# An antibody Fv against a Xenorhabdus phosphopantetheine-binding protein

Target sequence: QETSFARESYVAPEGEVEEQMAALWSALLGIGQVGRHDDFFALGGHSLRAIRLINLVQQHFAVHIELSRLFRHSTLTDFSRQVLLAVLTNEFNSDELNELVSTRGENYE

Starting Fv: VH: EVQLVQSGAELKKPGESLKISCKASGYRFTNYAMVWVRQMPGEGLEWMGSIYLLISEIRYSLSFEGRVTFSVDKSTTTAYLQWSSLKVSDSAIYYCARRPGRRTDQDALDPWGQGTLVTVSS VL: DIVMTQSPSSLSASVGDRVTITCRASQSIGSYLNWYQQKPGKAPKVLIYAASNLQSGIPSRFSGSGSGSHFTLTISSLQPEDFATYYCQESKSYMTITFGQGTKVEIK

The predicted pose of the binder on its target:
Amino acid sequence: QETSFARESYVAPEGEVEEQMAALWSALLGIGQVGRHDDFFALGGHSLRAIRLINLVQQHFAVHIELSRLFRHSTLTDFSRQVLLAVLTNEFNSDELNELVSTRGENYE
Amino acid sequence: EVQLVQSGAELKKPGESLKISCKASGYRFTNYAMVWVRQMPGEGLEWMGSIYLLISEIRYSLSFEGRVTFSVDKSTTTAYLQWSSLKVSDSAIYYCARRPGRRTDQDALDPWGQGTLVTVSS
Amino acid sequence: DIVMTQSPSSLSASVGDRVTITCRASQSIGSYLNWYQQKPGKAPKVLIYAASNLQSGIPSRFSGSGSGSHFTLTISSLQPEDFATYYCQESKSYMTITFGQGTKVEIK
């Protein structure tokens, strides 16, 4: 059960990648609820945990992600977008990527 | 063991609804696409569409759009194929298959479910 | 859309024969082509992926070749258990899938 303060600032993860990412952060950081605007480092993610997270994410999603992506995109939603982009670039050709990005990308839904 | 196990054969009448299932096990269900394939009696394999679980994207072939609905239950790792109103021409064997994708060395459909025979007759 | 055309549609051959099945794509698909075997009453199974790579557990008498728009599946010495229908499938697009119409191989 989370505190009333944490619950009041909480915005639920949106979409499958954010939902899975929130579960990974929750397990790694030992916290019960991770909102989409939570910052990994503000939640107690230090450098060793960041390295651990990158390893978990690469294994879980079968992608390569540079550690610097987490430092530069440290909220759940922003980091999840980086992971999603890595998945998309591995799976889809250029025409398919253009279609997916224009309808689902940065903020298109 | 990576497996797809489909629900049993169905004998239905025209106009009835039907939902058949494909239970996945042995892999991370949401990280790979699921594909539905129809095979009419004596005919070849026909792609019906795909569910791209990680990105919550469904693509139907033009022949099946509006005629079937794909859905999933992530908690039971089960994919579903559904008709709201069956026709005699829906009589066929229906397969589910996993598409591993280009993130792996092998992108062919593997494994396949054992198939579900649907017979629609008046 | 990509159209995949197999030939022949069917053939009869004797045990020990060399069998060749062709698959043509309506546009270049690089090496993004898979071959499947389907025996009566069973689901298809992968034989060859990426045009020429033999799937684990498949006998070495099966081989695939080709790139671009013309591909072949070869069975170097037909065995009784090879009675089946064979399908090619393009995998150039991840969002769409196209199968060839199939080639039925019958044992004399």
């Amino acid at each position: 059960q989370e505190t009333s303060f944490a619950r009041e600032s909480y915005v639920a993860p949106e979409g499958e990648v954010e939902e899975q990412m929130a579960a990974l952060w929750s397990a790694l950081l030992g916290i019960g609820q991770v909102g989409r605007h939570d910052d990994f480092f503000a939640l107690g993610g230090h450098s060793l945990r960041a390295i651990r997270l990158i390893n978990l994410v690469q294994q879980h999603f079968a992608v390569h992600i540079e550690l610097s992506r987490l430092f530069r995109h440290s909220t759940l939603t922003d980091f999840s977008r980086q992971v999603l982009l890595a998945v998309l670039t591995n799976e889809f050709n250029s025409d398919e990527l253009n279609e997916l990005v224009s309808t689902r990308g940065e903020n298109y839904e | 063991e990576v497996q797809l196990v489909q629900s049993g054969a169905e004998l239905k009448k025209p106009g009835e609804s039907l939902k058949i299932s494909c239970k996945a096990s042995g892999y991370r269900f949401t990280n790979y696409a699921m594909v539905w394939v129809r095979q009419m009696p004596g005919e070849g394999l026909e792609w019906m569409g795909s569910i791209y679980l990680l990105i919550s994207e469904i693509r139907y072939s033009l022949s099946f759009e509006g005629r079937v609905t794909f859905s999933v239950d992530k908690s039971t790792t089960t994919a579903y194929l559904q008709w709201s109103s069956l026709k005699v021409s829906d009589s066929a064997i229906y397969y589910c298959a996993r598409r591993p994708g280009r993130r792996t060395d092998q992108d062919a459909l593997d494994p396949w479910g054992q198939g579900t025979l649907v017979t629609v007759s008046s | 859309d990509i159209v995949m055309t197999q030939s022949p549609s069917s053939l009869s051959a004797s045990v020990g024969d060399r069998v060749t099945i062709t698959c043509r794509a309506s546009q270049s698909i690089g090496s993004y082509l898979n071959w499947y075997q389907q025996k009566p009453g069973k689901a298809p199974k992968v034989l060859i992926y990426a045009a020429s790579n033999l799937q684990s557990g498949i006998p070495s008498r099966f081989s695939g070749s080709g790139s671009g728009s013309h591909f072949t599946l070869t069975i170097s010495s037909l065995q009784p258990e090879d009675f089946a229908t064979y399908y090619c499938q393009e995998s150039k697009s991840y969002m769409t899938i196209t199968f060839g119409q199939g080639t039925k191989v019958e044992i004399k």

The target was a phosphopantetheine-binding protein from Xenorhabdus, possibly a single domain of it. All structures and binding effects described here were computed, and none was measured. Antibody residues carry H: for the heavy chain or L: for the light, while target residues have no prefix. Numbering runs sequentially along each chain.

The site was mostly helical. A hydrophobic patch of Val17, Phe61, Val87, Leu88, Phe92 and Leu100 lay among the acidic Glu16, Glu91, Glu96 and Glu99, with His60 and Arg104 nearby. Each mutant was compared with the template, meaning the best design up to that point.

## CDR-H3 and the neighbouring loops

H:R102Y replaced an arginine whose backbone hydrogen-bonded to Glu91. The mutant ranked far worse and had no reliable binding pose. A backbone bond alone does not explain this, but losing a positive charge beside an acidic surface may have mattered.

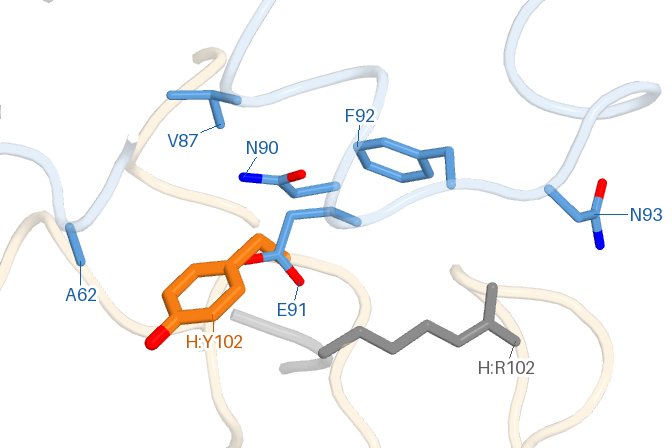
H:R102Y overlaid on the template's pose near Asn90, Glu91 and Asn93, with the old side chain gray, the new one orange and target residues blue. These views use one predicted model apiece and draw its polar contacts as dashes; the discussion ignores those that don't recur across predictions.

H:G101L/L:M95F changed a glycine that grazed Glu91 and a methionine that packed on Phe92, Glu96 and Leu100 and bonded to Glu96 through its backbone. The pair came out far behind in the prediction, without a dependable pose. Leucine may have been a poor neighbour for a carboxylate, or the rigid ring may have fitted badly; the two effects could not be separated.

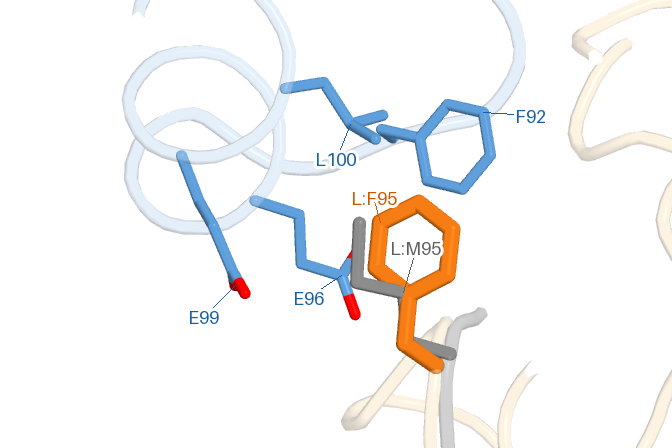
L:M95F overlaid on the template's pose near Phe92, Glu96 and Leu100.

H:R103K altered an arginine that hydrogen-bonded to the Phe61 backbone, packed on Ala62, Val63 and Val87, and held Glu91 by packing, a salt bridge and a backbone bond. It ranked worse. The lysine merely brushed Asn90. Charge alone was apparently insufficient, probably because lysine lacks the broad guanidinium group that can donate hydrogen bonds in several directions.

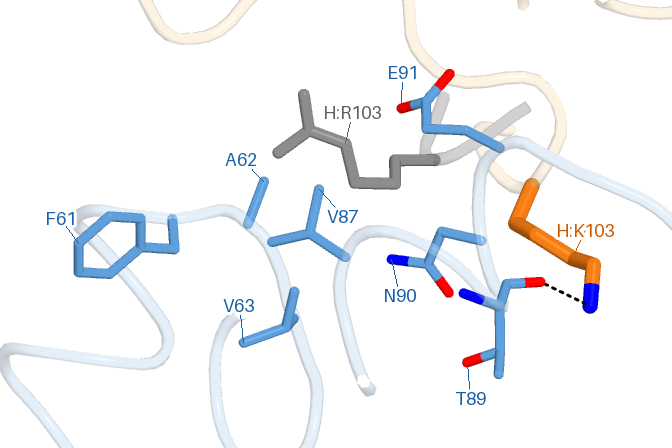
H:R103K with target residues Phe61, Ala62, Asn90 and Glu91.

In H:I55V/L:S93G, the original isoleucine packed on Leu88, Phe92 and Leu100 and made a backbone bond to Arg104, while the serine hydrogen-bonded to Glu96. This mutant fell far behind, and its placement on the target was uncertain. Reduced hydrophobic filling, the missing hydroxyl or both could have been responsible. The starting design remained the template.

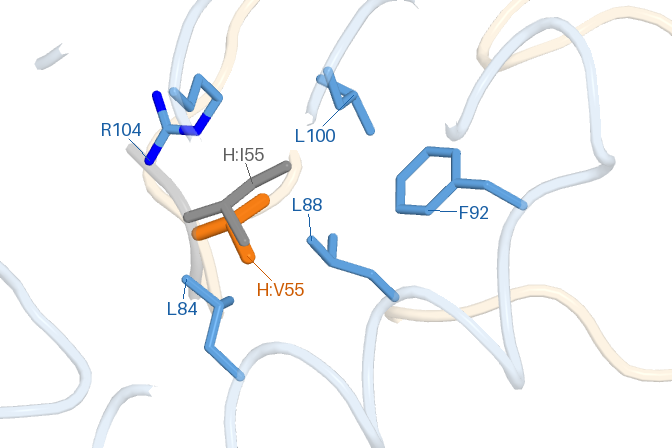
H:I55V overlaid on the template's pose among Leu88, Phe92 and Leu100.

## CDR-L3 beside Phe92, Asn93 and Glu96

L:Y94G removed a ring that packed on Glu91 and Phe92, at a position whose backbone bonded to Glu96. The mutant ranked better and became the template. Glycine kept the backbone bond, and H:Leu54 gained packing on Glu16. The ring was evidently dispensable, and a more flexible loop may have let the Fv settle more comfortably.

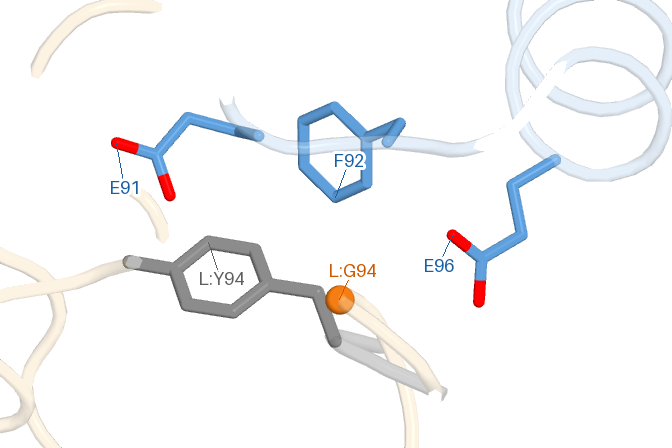
L:Y94G beside Glu91, Phe92 and Glu96.

L:M95L exchanged the methionine lying against Phe92, Glu96 and Leu100. The ranking hardly moved, so the template stayed. Leucine retained the packing on Phe92 and Glu96 and the backbone bond to Glu96, although both it and H:Ile55 lost touch with Leu100. Those Leu100 contacts seemed to count for little.

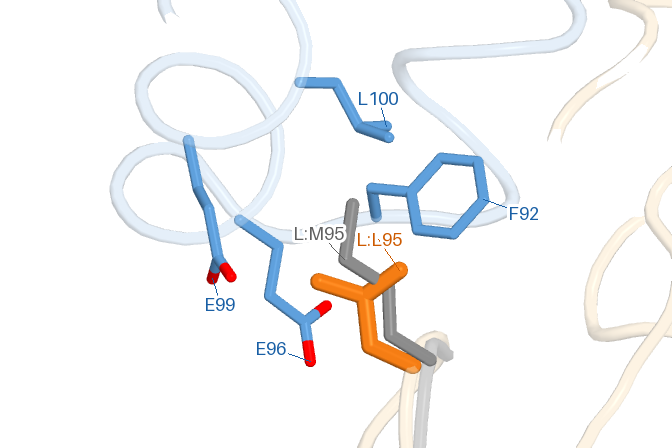
L:M95L near Phe92, Glu96 and Leu100.

H:L53P/L:K92Y changed a leucine that scarcely reached Glu16 and a lysine with no lasting target contact. The pair came out ahead in the prediction and was carried forward. H:Pro53 stayed peripheral, whereas L:Tyr92 packed on Asn93. Elsewhere, H:Tyr52 gained a hydrogen bond to Glu91, H:Lys74 a salt bridge to Glu19, and L:Met95 packing on Glu99. H:Tyr52 left Phe92, and H:Ile55 and H:Glu57 left Leu100. The new ring contact or a proline-stiffened CDR-H2 could have helped, but neither mutation was tested alone.

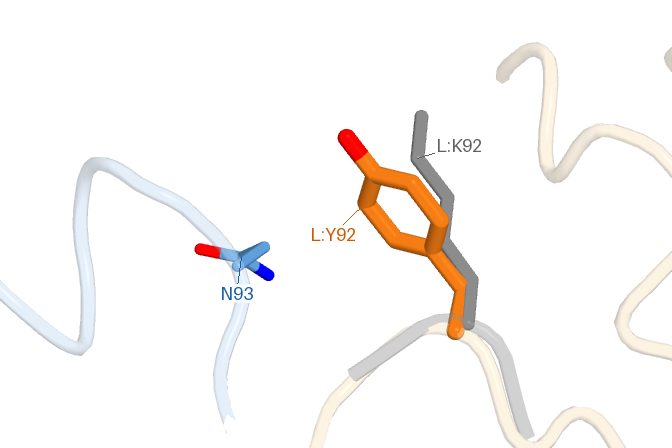
L:K92Y next to the target's Asn93.

## CDR-H3 around Glu91

H:G101R put a long, basic side chain where glycine had only skimmed Glu91. It ranked better and became the template. H:Arg101 formed a salt bridge with Glu91 and a hydrogen bond to the Phe61 backbone, a bond that H:Arg103 gave up. H:Arg102 gained bonds to Asn93 and the Glu91 backbone, and the L:Tyr92 backbone also bonded to Asn93. The H:Tyr52 bond to Glu91 and the H:Arg59 salt bridge to Glu99 disappeared. Arginine probably suited this spot because it could serve a carboxylate and a backbone carbonyl together.

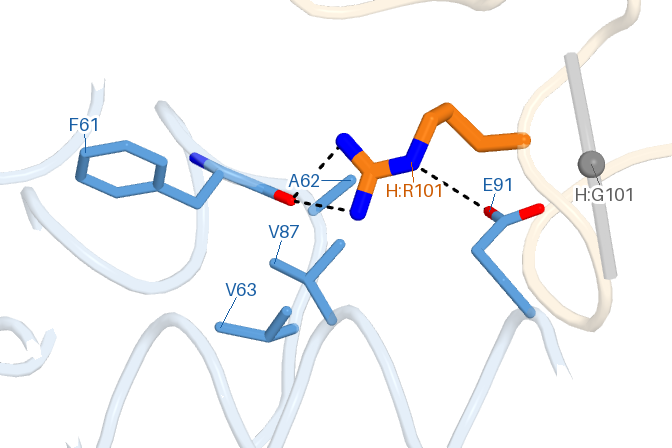
H:G101R with Phe61, Val87 and Glu91.

H:R103F/L:S93E replaced an arginine that by now packed only on Asn90, along with the serine bonded to Glu96. The result ranked worse. H:Phe103 packed on Ala62, Val63, His64 and Asn90, but L:Glu93 placed a negative charge close to Glu96. H:Arg99 gained a salt bridge to Glu91, while H:Arg102 and L:Tyr92 lost their bonds to Asn93, and H:Arg102 its bond to the Glu91 backbone. Charge repulsion was a plausible cause, though the phenylalanine may have contributed.

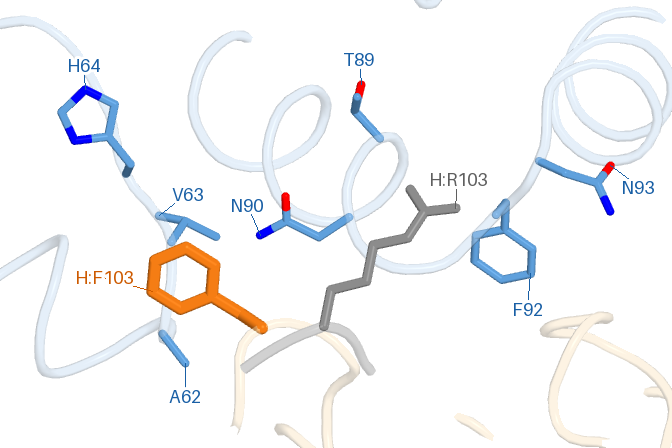
H:R103F near Ala62, Val63, His64 and Asn90.

## CDR-H2 and CDR-H1 along the rim

H:S56N changed a serine in marginal contact with Arg104. It ranked about level with the template and was not kept. The asparagine bonded to Arg104 through its backbone, which brought no evident benefit.

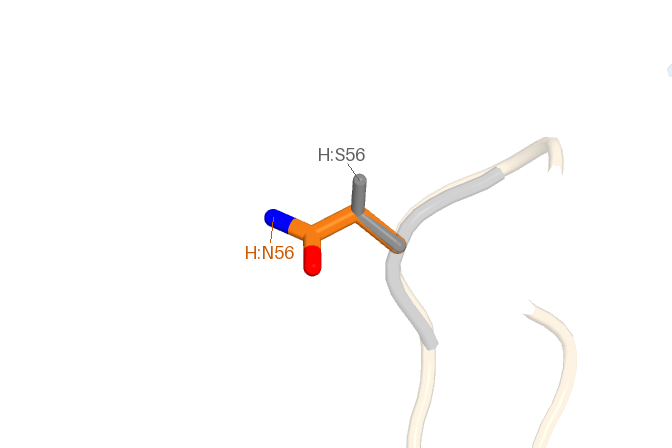
H:S56N, with no target residue near enough to be drawn.

H:R28G removed a CDR-H1 side chain that packed on His60 and hydrogen-bonded to it. The prediction was essentially unchanged, and the template kept its arginine. Glycine made no persistent contact, suggesting that the His60 interaction added little, perhaps because water competes well for polar groups at an edge.

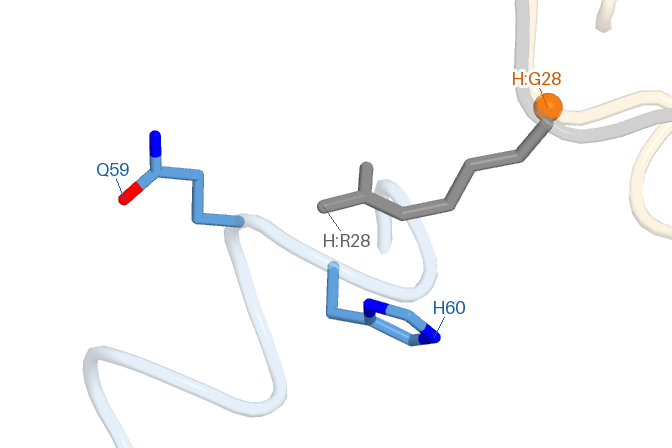
H:R28G beside Gln59 and His60.

H:S56T returned to the serine at the fringe of Arg104. This mutant came out neither ahead nor behind and was set aside. Threonine barely reached Arg104 either. Together with the asparagine result, this suggested a position tolerant of small polar residues.

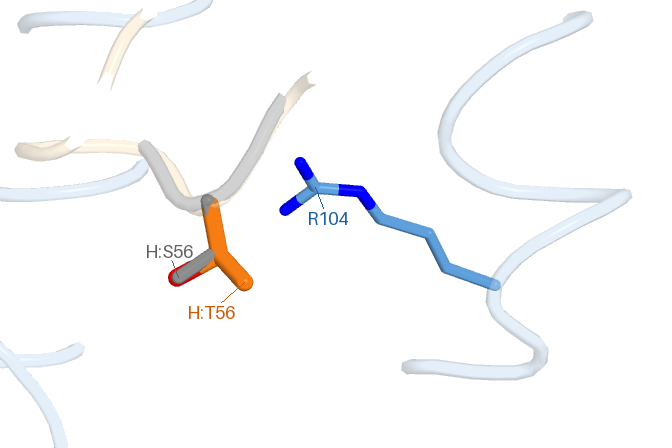
H:S56T near Arg104.

H:R59F replaced an arginine that, in this template, just grazed Leu100. It ranked about the same and was not adopted. The ring packed on Phe92 and Leu100, H:Glu57 gained packing on Leu100 and Arg104, and L:Tyr92 packed on Asn93. However, H:Ile55 lost its backbone bond to Arg104. The gains and the loss may have cancelled, or all may have been minor.

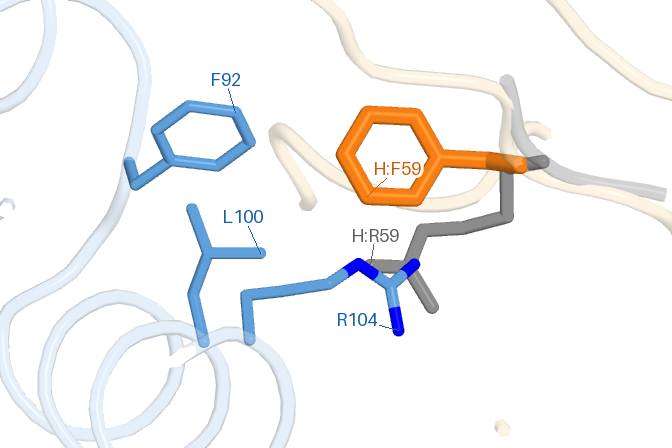
H:R59F with Phe92, Leu100 and Arg104.

H:E57K reversed the charge of the glutamate that formed a salt bridge with Arg104. The mutant came out behind in the prediction. The lysine made only glancing contact with Glu106, Asn107 and Tyr108. H:Ile55 lost its bond to Arg104, and H:Lys74 lost its bridge to Glu19 while gaining packing on Glu16. Although the site was largely acidic, this basic corner appeared to prefer a negative partner.

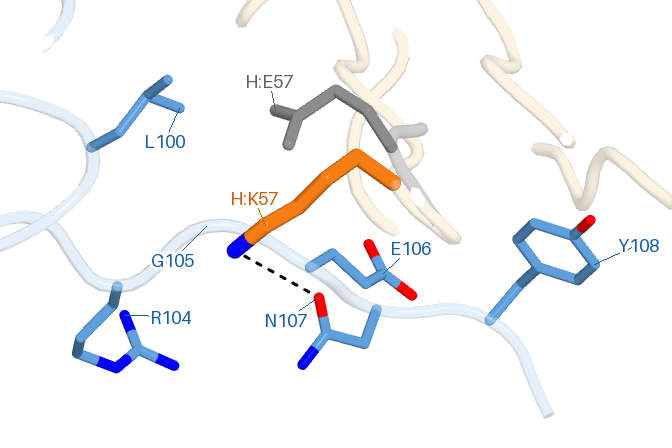
H:E57K near Arg104, Glu106, Asn107 and Tyr108.

## The surface from Phe61 to Phe92

H:R101I replaced the arginine linking Glu91 with the Phe61 backbone. It ranked far worse. Isoleucine only brushed Phe61, Ala62, Asn90 and Glu91, and the bonds from H:Arg102 and L:Tyr92 to Asn93 were lost. A branched hydrocarbon could supply neither charge nor hydrogen bonds, and the surrounding polar network seemed to depend on them. The earlier double mutant with leucine here was consistent with that reading.

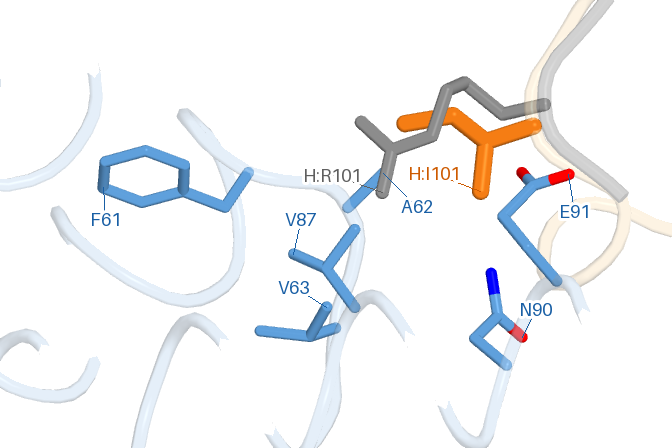
H:R101I among Phe61, Ala62, Asn90 and Glu91.

L:Y92N/L:M95I changed the tyrosine whose backbone bonded to Asn93 and the methionine packed on Phe92 and Glu96. This pair ranked worse. L:Ile95 kept that packing, but L:Asn92 had no stable contact. H:Tyr52 shifted from Glu91 to Phe92, H:Arg102 lost its bond to the Glu91 backbone, and H:Lys74 lost its bridge to Glu19. H:Glu57 and H:Lys74 picked up packing on Leu100 and Glu16, respectively. Loss of the tyrosine was a reasonable suspect, though isoleucine's branching near the backbone could also have disturbed the loop.

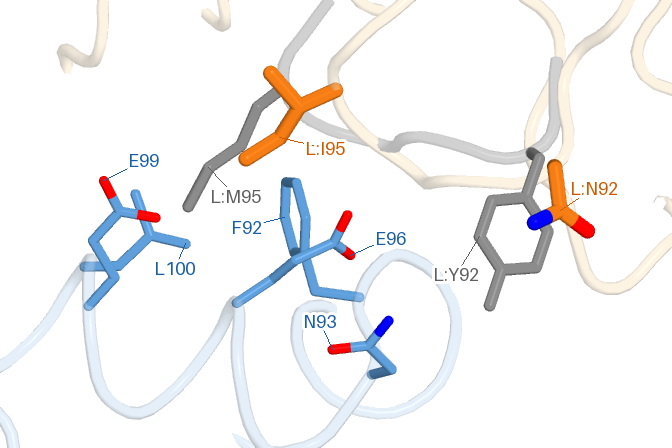
L:Y92N/L:M95I beside Phe92, Asn93 and Glu96.

H:R28K/H:L54P altered the arginine on His60 and a leucine packed against Glu16, Val17, Phe61 and Val87. The mutant came out far behind, with no trustworthy pose. Because even glycine had been tolerated at H:28, the proline was the likelier cause. It would have shortened a hydrophobic anchor and constrained the backbone directly after H:Pro53.

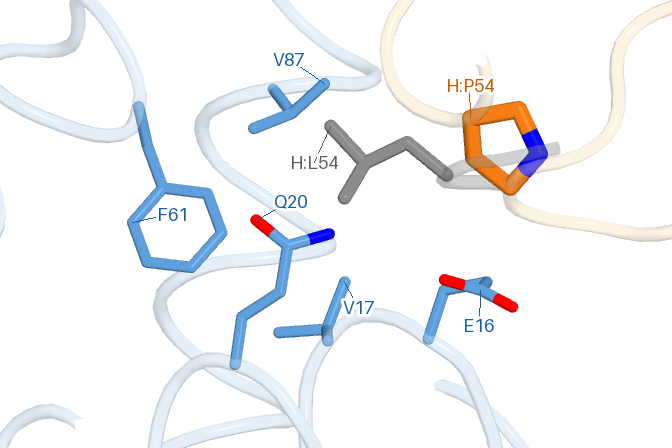
H:L54P overlaid on the template's pose near Glu16, Val17, Phe61 and Val87.

## The interface as a whole

The best design was the template established by H:G101R, carrying H:L53P/H:G101R/L:K92Y/L:Y94G in total. It ranked far better than the starting Fv, and its interface was predicted with confidence.

Final Fv: VH: EVQLVQSGAELKKPGESLKISCKASGYRFTNYAMVWVRQMPGEGLEWMGSIYPLISEIRYSLSFEGRVTFSVDKSTTTAYLQWSSLKVSDSAIYYCARRPRRRTDQDALDPWGQGTLVTVSS VL: DIVMTQSPSSLSASVGDRVTITCRASQSIGSYLNWYQQKPGKAPKVLIYAASNLQSGIPSRFSGSGSGSHFTLTISSLQPEDFATYYCQESYSGMTITFGQGTKVEIK

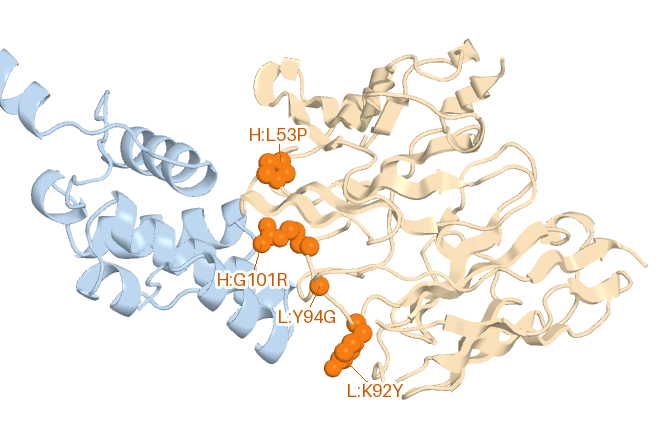
The final complex, with the target pale blue, the Fv pale orange and side chains that differ from the start as orange spheres.

The predictions favored a hydrophobic anchor surrounded by locally matched charges. H:Leu54 and H:Ile55 covered the nonpolar patch, the former on Val17, Phe61 and Val87 and the latter on Leu84, Val87, Leu88 and Phe92. Mutants that shortened either fared badly, though each also carried another mutation. Around Glu91, the preference was for arginine: H:Arg101 bridged to Phe61, H:Arg102 reached Asn93, and H:Arg103 outranked lysine in the starting design. At the sides, H:Glu57 paired with Arg104, and H:Lys74 with Glu16 and Glu19.

In CDR-L3, the favored arrangement was tyrosine at L:92, serine at L:93 facing Glu96, glycine at L:94, and methionine or leucine at L:95 against Phe92. The tyrosine's advantage was never separated from that of H:Pro53. Positions H:28, H:56 and H:59 tolerated the changes tried without improving. The predictions argued against replacing the CDR-H3 arginines with nonpolar or aromatic residues, putting a positive charge opposite Arg104 and, less certainly, trimming the hydrophobic anchor or placing an acid beside Glu96.